The target was a thioredoxin family protein from Bacillota, or possibly one domain of it. Its binding site centred on a stretch of β-strand, flanked by loops and helices.

Target sequence: MKPVLRFFMLPTCPHCKNALRYMDELRAESPQYADVSITTINETLQPDIAKQYSYYLVPAFFLDDNKLHEGVPSKDLIRGVFDQYLAAEGKH

Starting nanobody: QVQLVESGGGLVRPGGSLRLSCAASGSTSRISPMGWYRQAPGKQRELVARIFILGSADYADSVKGRFTISRDNAKNAVYLQMNSLKPEDTAVYYCNAEQSFRKRYDYWGQGTQVTVSS

In silico complex, binder last:
Amino acid sequence: MKPVLRFFMLPTCPHCKNALRYMDELRAESPQYADVSITTINETLQPDIAKQYSYYLVPAFFLDDNKLHEGVPSKDLIRGVFDQYLAAEGKH
Amino acid sequence: QVQLVESGGGLVRPGGSLRLSCAASGSTSRISPMGWYRQAPGKQRELVARIFILGSADYADSVKGRFTISRDNAKNAVYLQMNSLKPEDTAVYYCNAEQSFRKRYDYWGQGTQVTVSS
Repeated sequence: MKPVLRFFMLPTCPHCKNALRYMDELRAESPQYADVSITTINETLQPDIAKQYSYYLVPAFFLDDNKLHEGVPSKDLIRGVFDQYLAAEGKH
Repeated sequence: QVQLVESGGGLVRPGGSLRLSCAASGSTSRISPMGWYRQAPGKQRELVARIFILGSADYADSVKGRFTISRDNAKNAVYLQMNSLKPEDTAVYYCNAEQSFRKRYDYWGQGTQVTVSS
């Protein structure tokens, strides 16, 4: 409950669209992933939030202050992001 | 503060292989990515490969298919397996670690020489 998973993105970025598709696929495949809560930051709409984080490429994923990834995603990467969130949530 | 220690460089013939190692010590929380840059004489330092804490990796186009980066998160160590080495891979290879905590800090090793020559 205490950890925050942030997803920094641009809606027009093909890699960000792929990341969103992988998330949908994972939630459809595995019930535990339905509980993954993501705070999505559109860096064009929320530049004041995006500027607080250090990344150069979207999509970028942070679990609290920890950068898990930036740049081209894969489905296995997104599964790892979800798993990391669930592990951190289970420690609250 | 983070200290990086590289090892594994040397002299090899074209077509040969080397494995570079780098270990981080000190205040190592929030390190992601880790990787390798190289600098040949008269050239600017360039990214070779980097790997994030979850295992995703970026490679320079010139090394794709020949080099493989991996990491051991428990040891805060990163490894670069360099196969099919070419003379143009000759450079000093520097380990790099990024520590992201609202503000980016970069740490660099002292470098290890890789020489590919017949």

All structures and binding effects described here were computed, and none was measured. Residues are numbered sequentially along each chain, not by an antibody scheme.

The target's strand ran from Asn66 to Glu70, just after the acidic loop residue Asp65. At the start, the nanobody's CDR2 laid Phe52, Ile53 and Leu54 around target Leu68. CDR3 paired Glu98 with target Lys67 and reached target Tyr53, Tyr56 and Asp65 with two arginines.

Round 1 made Arg102→Val + Arg104→Val in CDR3, which was predicted to be very harmful. Arg102 had formed a salt bridge with target Asp65, and the two arginines had packed against and hydrogen-bonded to target Tyr53 and Tyr56, respectively. The variant could not be placed reliably on the target. Short, nonpolar valines could supply none of those polar contacts, though the cost of each was not separated. The starting design remained the template, the best design so far and the base for the next replacement.

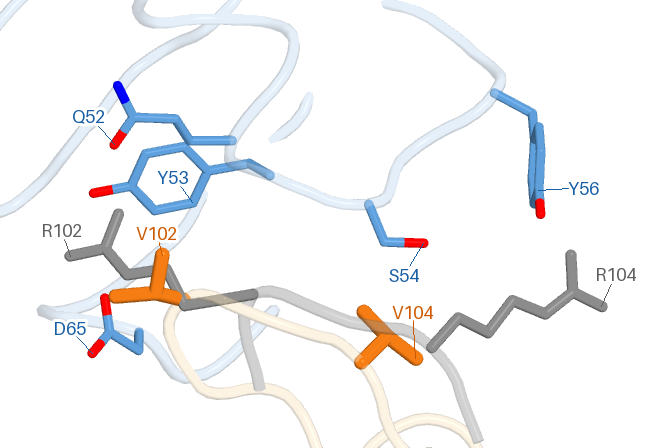
Arg102→Val + Arg104→Val, with old side chains in gray, new ones in orange, and target Gln52, Tyr53, Ser54, Tyr56 and Asp65 in blue. Here and below, any dashes link polar atoms that lie close in one sampled model; only those that persist from model to model count as bonds in the text.

In round 2, Phe52→Tyr in CDR2 was predicted to be strongly harmful. The phenyl ring had lain along the target strand from Lys67 to Glu70, and adding one hydroxyl left no dependable binding pose. That oxygen may have lacked room, or been buried without a hydrogen-bond partner.

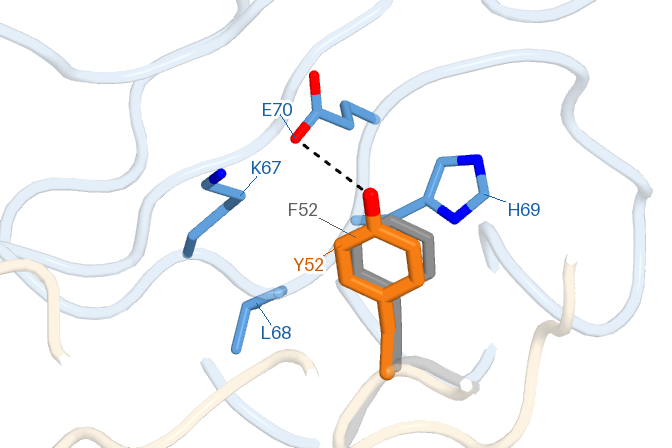
Phe52→Tyr beside target Lys67, Leu68, His69 and Glu70.

Round 3 tried Phe52→Lys, and the predicted effect was severely harmful. Lysine might in principle have paired with target Glu70, but no trustworthy complex emerged. It probably gave up a useful flat packing surface while bringing a positive charge near target Lys67.

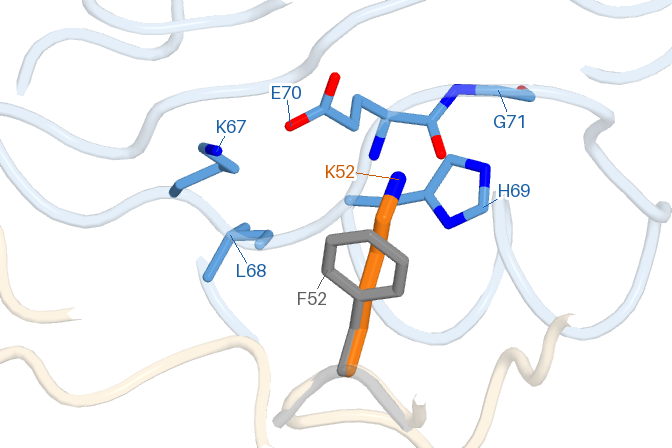
Phe52→Lys, laid onto the earlier design's pose, with target Lys67 through Gly71.

Ser32→Trp + Ser56→His, in round 4, was predicted to be harmful. Ser32 in CDR1 had hydrogen-bonded to the backbone of target Lys67, and Ser56 in CDR2 to target His69. With rings at both positions, the binder's placement became uncertain. Crowding at either close approach was a plausible cause.

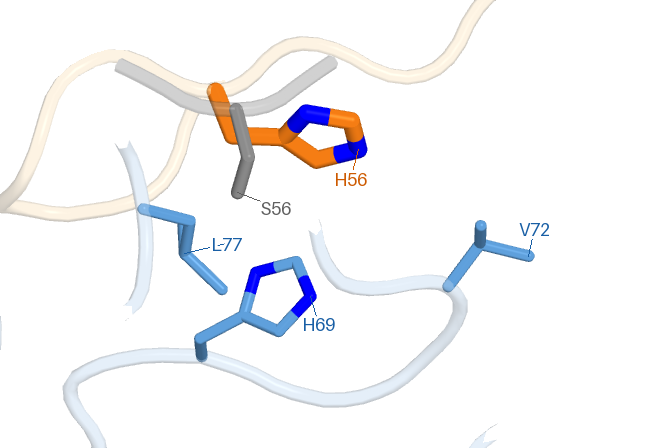
Ser56→His near target His69, Val72 and Leu77.

Round 5 combined Pro33→Ala + Ser56→Gly + Ser100→Gly, a set predicted to be helpful. Ala33 lost proline's faint contact with target Lys67, Gly56 gave up the hydrogen bond to target His69, and Gly100 in CDR3 only grazed the target, as serine had.

Elsewhere, binder Arg50 gained a salt bridge with target Glu70, Ser32 switched from hydrogen bonding to packing against target Lys67, and Arg104 let go of target Tyr56. The smaller, more flexible residues may have let the loops settle differently, though none could be credited alone. This variant became the template.

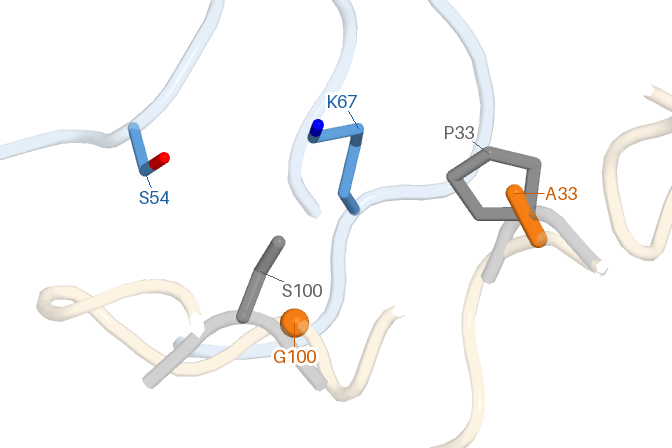
Ser100→Gly + Pro33→Ala with target Ser54 and Lys67.

For round 6, Gly56→Trp was predicted to be highly harmful. Glycine had brushed target His69 and Leu77, whereas tryptophan yielded no reliable pose. Together with the earlier histidine variant, this suggested little room for a ring here. A lightly touching residue does not necessarily mark a pocket that can be filled.

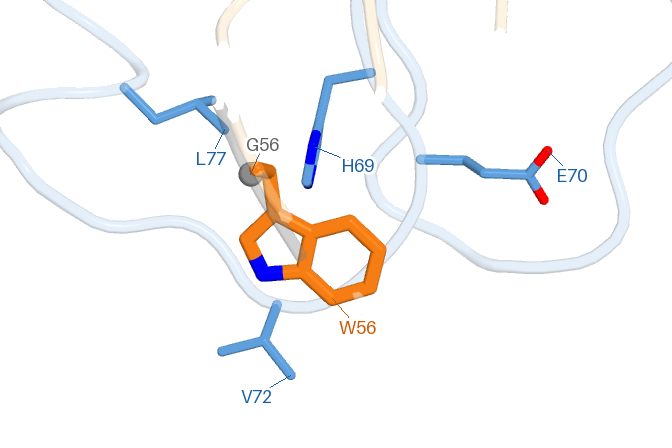
Gly56→Trp beside target His69, Glu70, Val72 and Leu77.

Round 7 made the reversion Gly100→Ser, which was predicted to be helpful and was kept. Serine itself made only light contact, adding target Phe62 to its neighbours. Further along CDR3, however, Arg102 gained packing and a backbone-to-backbone hydrogen bond with target Asp65, and Lys103 bonded to the backbone of target Lys51. Serine may have steadied the loop. The gain in round 5 had therefore probably come from one or both of the other replacements.

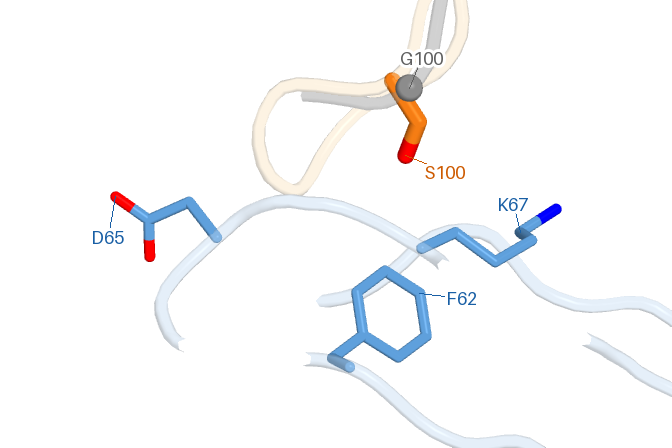
Gly100→Ser with target Phe62, Asp65 and Lys67.

In round 8, the prediction for Arg102→Gly came out helpful. The arginine side chain had hydrogen-bonded to target Gln52, packed against target Tyr53 and Asp65, and formed a salt bridge with the latter, but it had also sat near the like charge of target Arg6. Glycine kept just the backbone-to-backbone bonds with target Ser54 and Asp65.

Binder Arg30 took over the salt bridge to target Asp65, and Ser100 bonded to that residue's backbone. These gains and the relief of repulsion apparently outweighed the losses, even though Phe101 stopped packing on target Asp65 and Arg104 came close to the positive target Lys67. Gly102 entered the template.

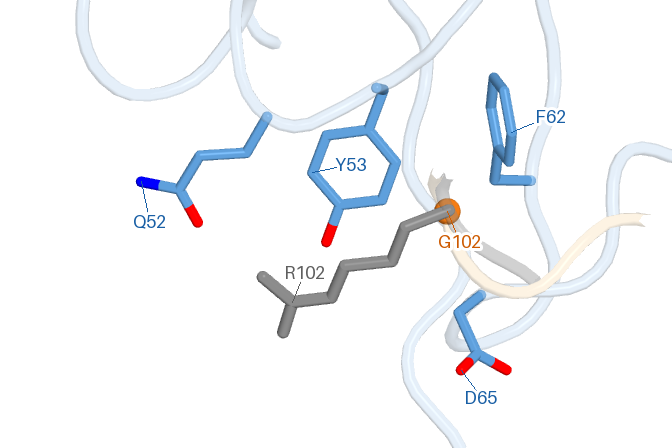
Arg102→Gly among target Gln52, Tyr53, Phe62 and Asp65.

Round 9 reversed a charge with Lys103→Glu, predicted to be very harmful. Lysine had bonded to the backbone of target Lys51 and rested against target Gln52, while glutamate held no consistent contact. Phe101 regained its packing on target Asp65, but Arg30 and Ser100 lost their bonds to that residue, and Leu54 came off target Leu77. A glutamate side chain cannot donate a hydrogen bond to a backbone carbonyl, and losing this tether may have shifted the wider interface.

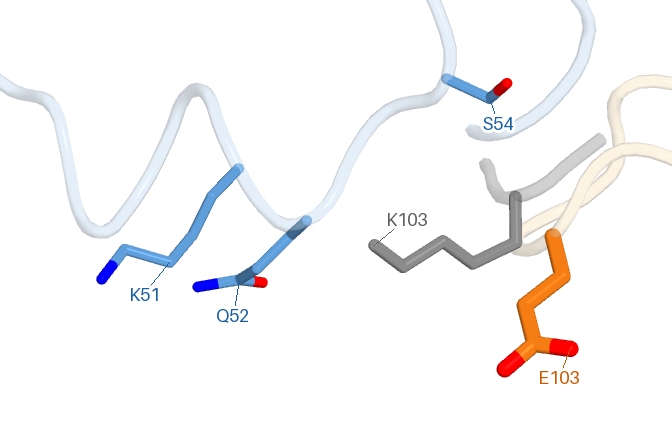
Lys103→Glu near target Lys51, Gln52 and Ser54.

Gly102→Leu + Lys103→Glu followed in round 10 and was predicted to be strongly harmful. Both new residues merely skimmed the target around Ser54, without the hydrogen bonds of their predecessors. Binder Ser100 also lost its bonds to the backbone of target Asp65 and Lys67. Since Glu103 had been damaging alone, the result showed only that leucine did not rescue it.

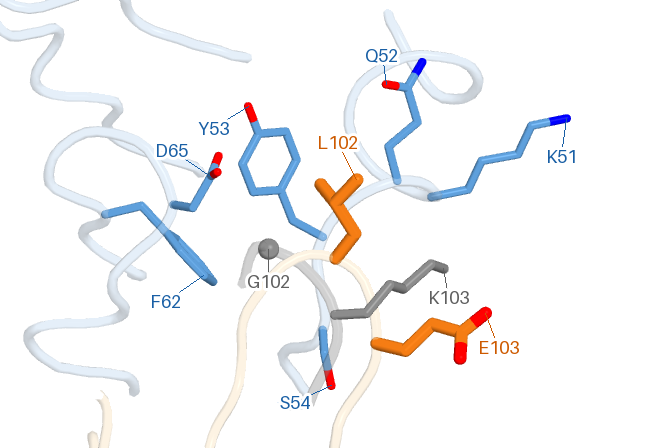
Gly102→Leu + Lys103→Glu with target Lys51 through Ser54, Phe62 and Asp65.

Round 11 paired Ser32→Thr + Phe101→Tyr, with a predicted effect that was severely harmful. Threonine kept serine's packing on target Lys67 and added target Asn66. Tyrosine, like phenylalanine, made only glancing contact with target Asp65. The contacts did not explain so large a loss.

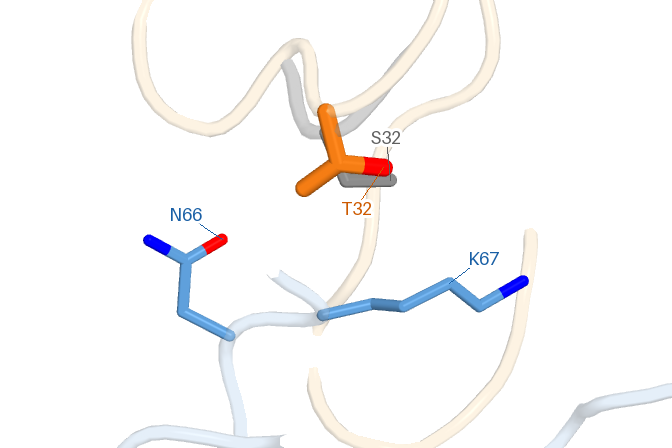
Ser32→Thr beside target Asn66 and Lys67.

In round 12, Arg30→Thr + Ser100→Tyr was predicted to be highly harmful. Threonine in CDR1 lost the salt bridge to target Asp65 and most of the contact with target Asn66. Tyrosine packed against target Ser54, Phe62 and Lys67 and made hydrogen bonds of its own, and Arg104 gained contacts with target Ser54. Yet the bonds that Ser100 and Gly102 had made to the target backbone disappeared. The ring may have wedged CDR3 out of position, although the missing salt bridge could also have been responsible.

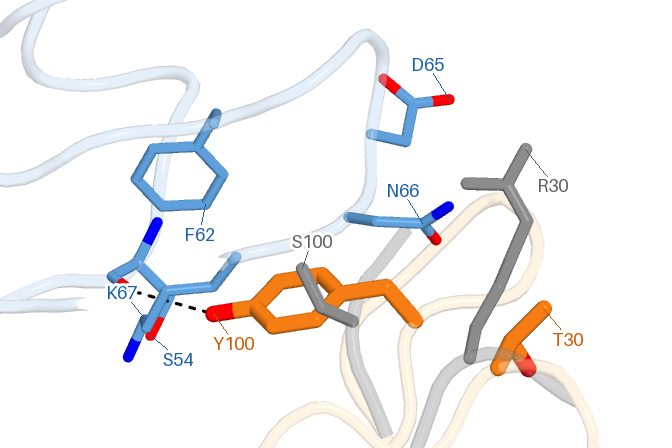
Ser100→Tyr + Arg30→Thr with target Ser54, Phe62, Asp65, Asn66 and Lys67.

Round 13 tested Phe101→Gly alone, and it was predicted to be very harmful. Neither residue did more than brush target Asp65, but other positions suffered. Arg30 lost its salt bridge to target Asp65, Ser100 its packing on target Lys67, and Gly102 its backbone bond to target Ser54. Phenylalanine probably helped shape CDR3, and two consecutive glycines may have left the loop too loose.

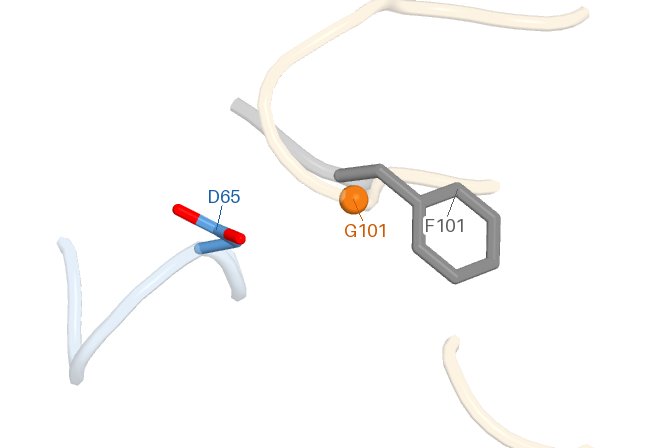
Phe101→Gly near target Asp65.

Asp58→Gln + Arg104→Ser, in round 14, was predicted to be helpful. Asp58 in CDR2 had scarcely reached target Leu57, whereas the longer, neutral glutamine hydrogen-bonded to the backbone of target Glu70. Ser104 kept the bond from its own backbone to target Ser54 while removing a positive charge near target Lys67. Either change could have supplied the gain, and both went into the template.

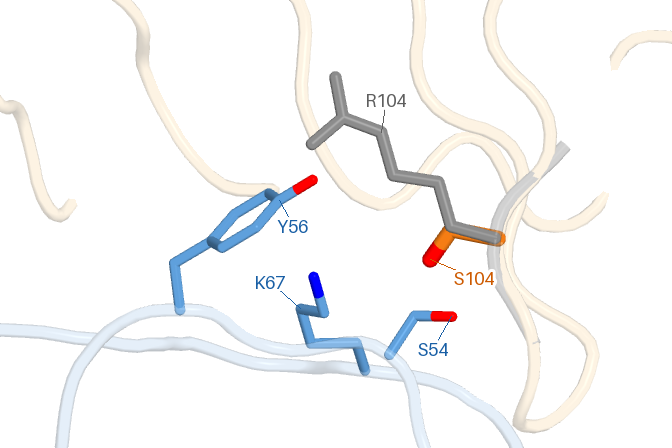
Arg104→Ser with target Ser54, Tyr56 and Lys67.

Round 15 introduced Ser32→Asn + Lys103→Glu + Ser104→Arg, together predicted to be strongly harmful. The old residues had contacted target Lys67, Lys51, Gln52 and Ser54, and the variant had no convincing placement to compare with them. Glu103 was the likeliest cause, given round 9, but the larger residue at 32 and the restored arginine could have contributed.

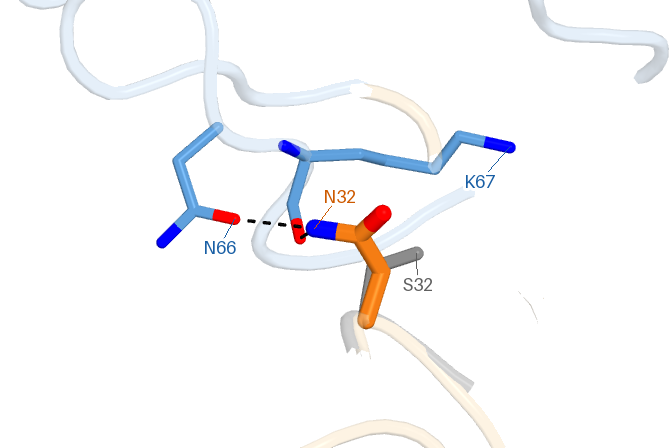
Ser32→Asn beside target Asn66 and Lys67.

In round 16, Ile53→Met in CDR2 was predicted to be harmful. Both side chains packed against target Leu68, so the contacts offered no explanation. The stiffer, branched isoleucine may have fitted better or cost less to hold in place.

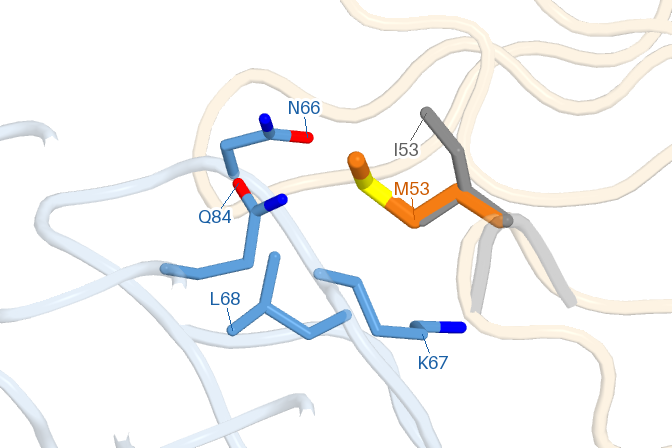
Ile53→Met among target Asn66, Lys67, Leu68 and Gln84.

Round 17 made Phe52→Trp + Gly102→Ala, a pair predicted to be harmful. Tryptophan still lay against target His69 and Glu70 but no longer against Lys67, and binder Arg50 and Gln58 both lost their bonds to target Glu70. Alanine kept the backbone bond to target Ser54 and lost the one to target Asp65. The larger ring may have displaced its polar neighbours, but either replacement could have caused the decline, and the template stood.

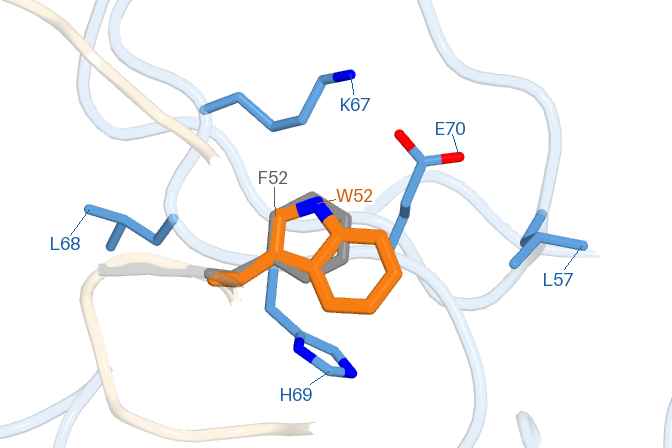
Phe52→Trp with target Leu57 and Lys67 through Glu70.

The best design overall was the template from round 14, carrying Pro33→Ala + Ser56→Gly + Asp58→Gln + Arg102→Gly + Arg104→Ser. Its predicted binding was far better than that of the starting nanobody, and its interface was modelled with confidence.

Final sequence: QVQLVESGGGLVRPGGSLRLSCAASGSTSRISAMGWYRQAPGKQRELVARIFILGGAQYADSVKGRFTISRDNAKNAVYLQMNSLKPEDTAVYYCNAEQSFGKSYDYWGQGTQVTVSS

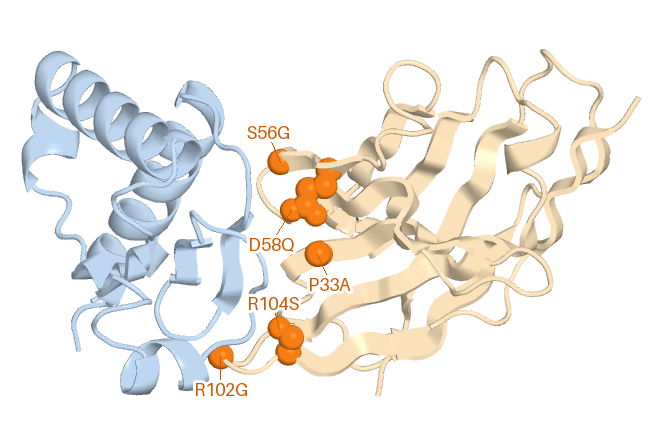
The whole final complex, with the target in pale blue, the binder in pale orange and the side chains that differ from the start as orange spheres.

Taken together, the predictions favored a hydrophobic CDR2 patch bordered by polar contacts. Phe52 lay along the target strand, Ile53 covered target Leu68, and Leu54 spanned from there to target Gly80, Val81 and Gln84. Around them, Arg30, Arg50 and Glu98 met the opposite charges of target Asp65, Glu70 and Lys67, respectively, and Gln58 bonded to the backbone of target Glu70. Leu54, Arg50 and Glu98 were never replaced, so their roles rested on the modelled contacts alone.

In CDR3, the predictions favored hydrogen bonding through backbone atoms over added bulk: serine at 100, glycine at 102 and lysine at 103, with Phe101 apparently supporting the loop. Small residues at 32, 33 and 56 and a neutral one at 104 were also preferred, mostly on the evidence of combined replacements. The clearest choices to avoid were tyrosine or lysine at 52, methionine at 53, tryptophan at 56, glycine at 100 or 101, and glutamate at 103.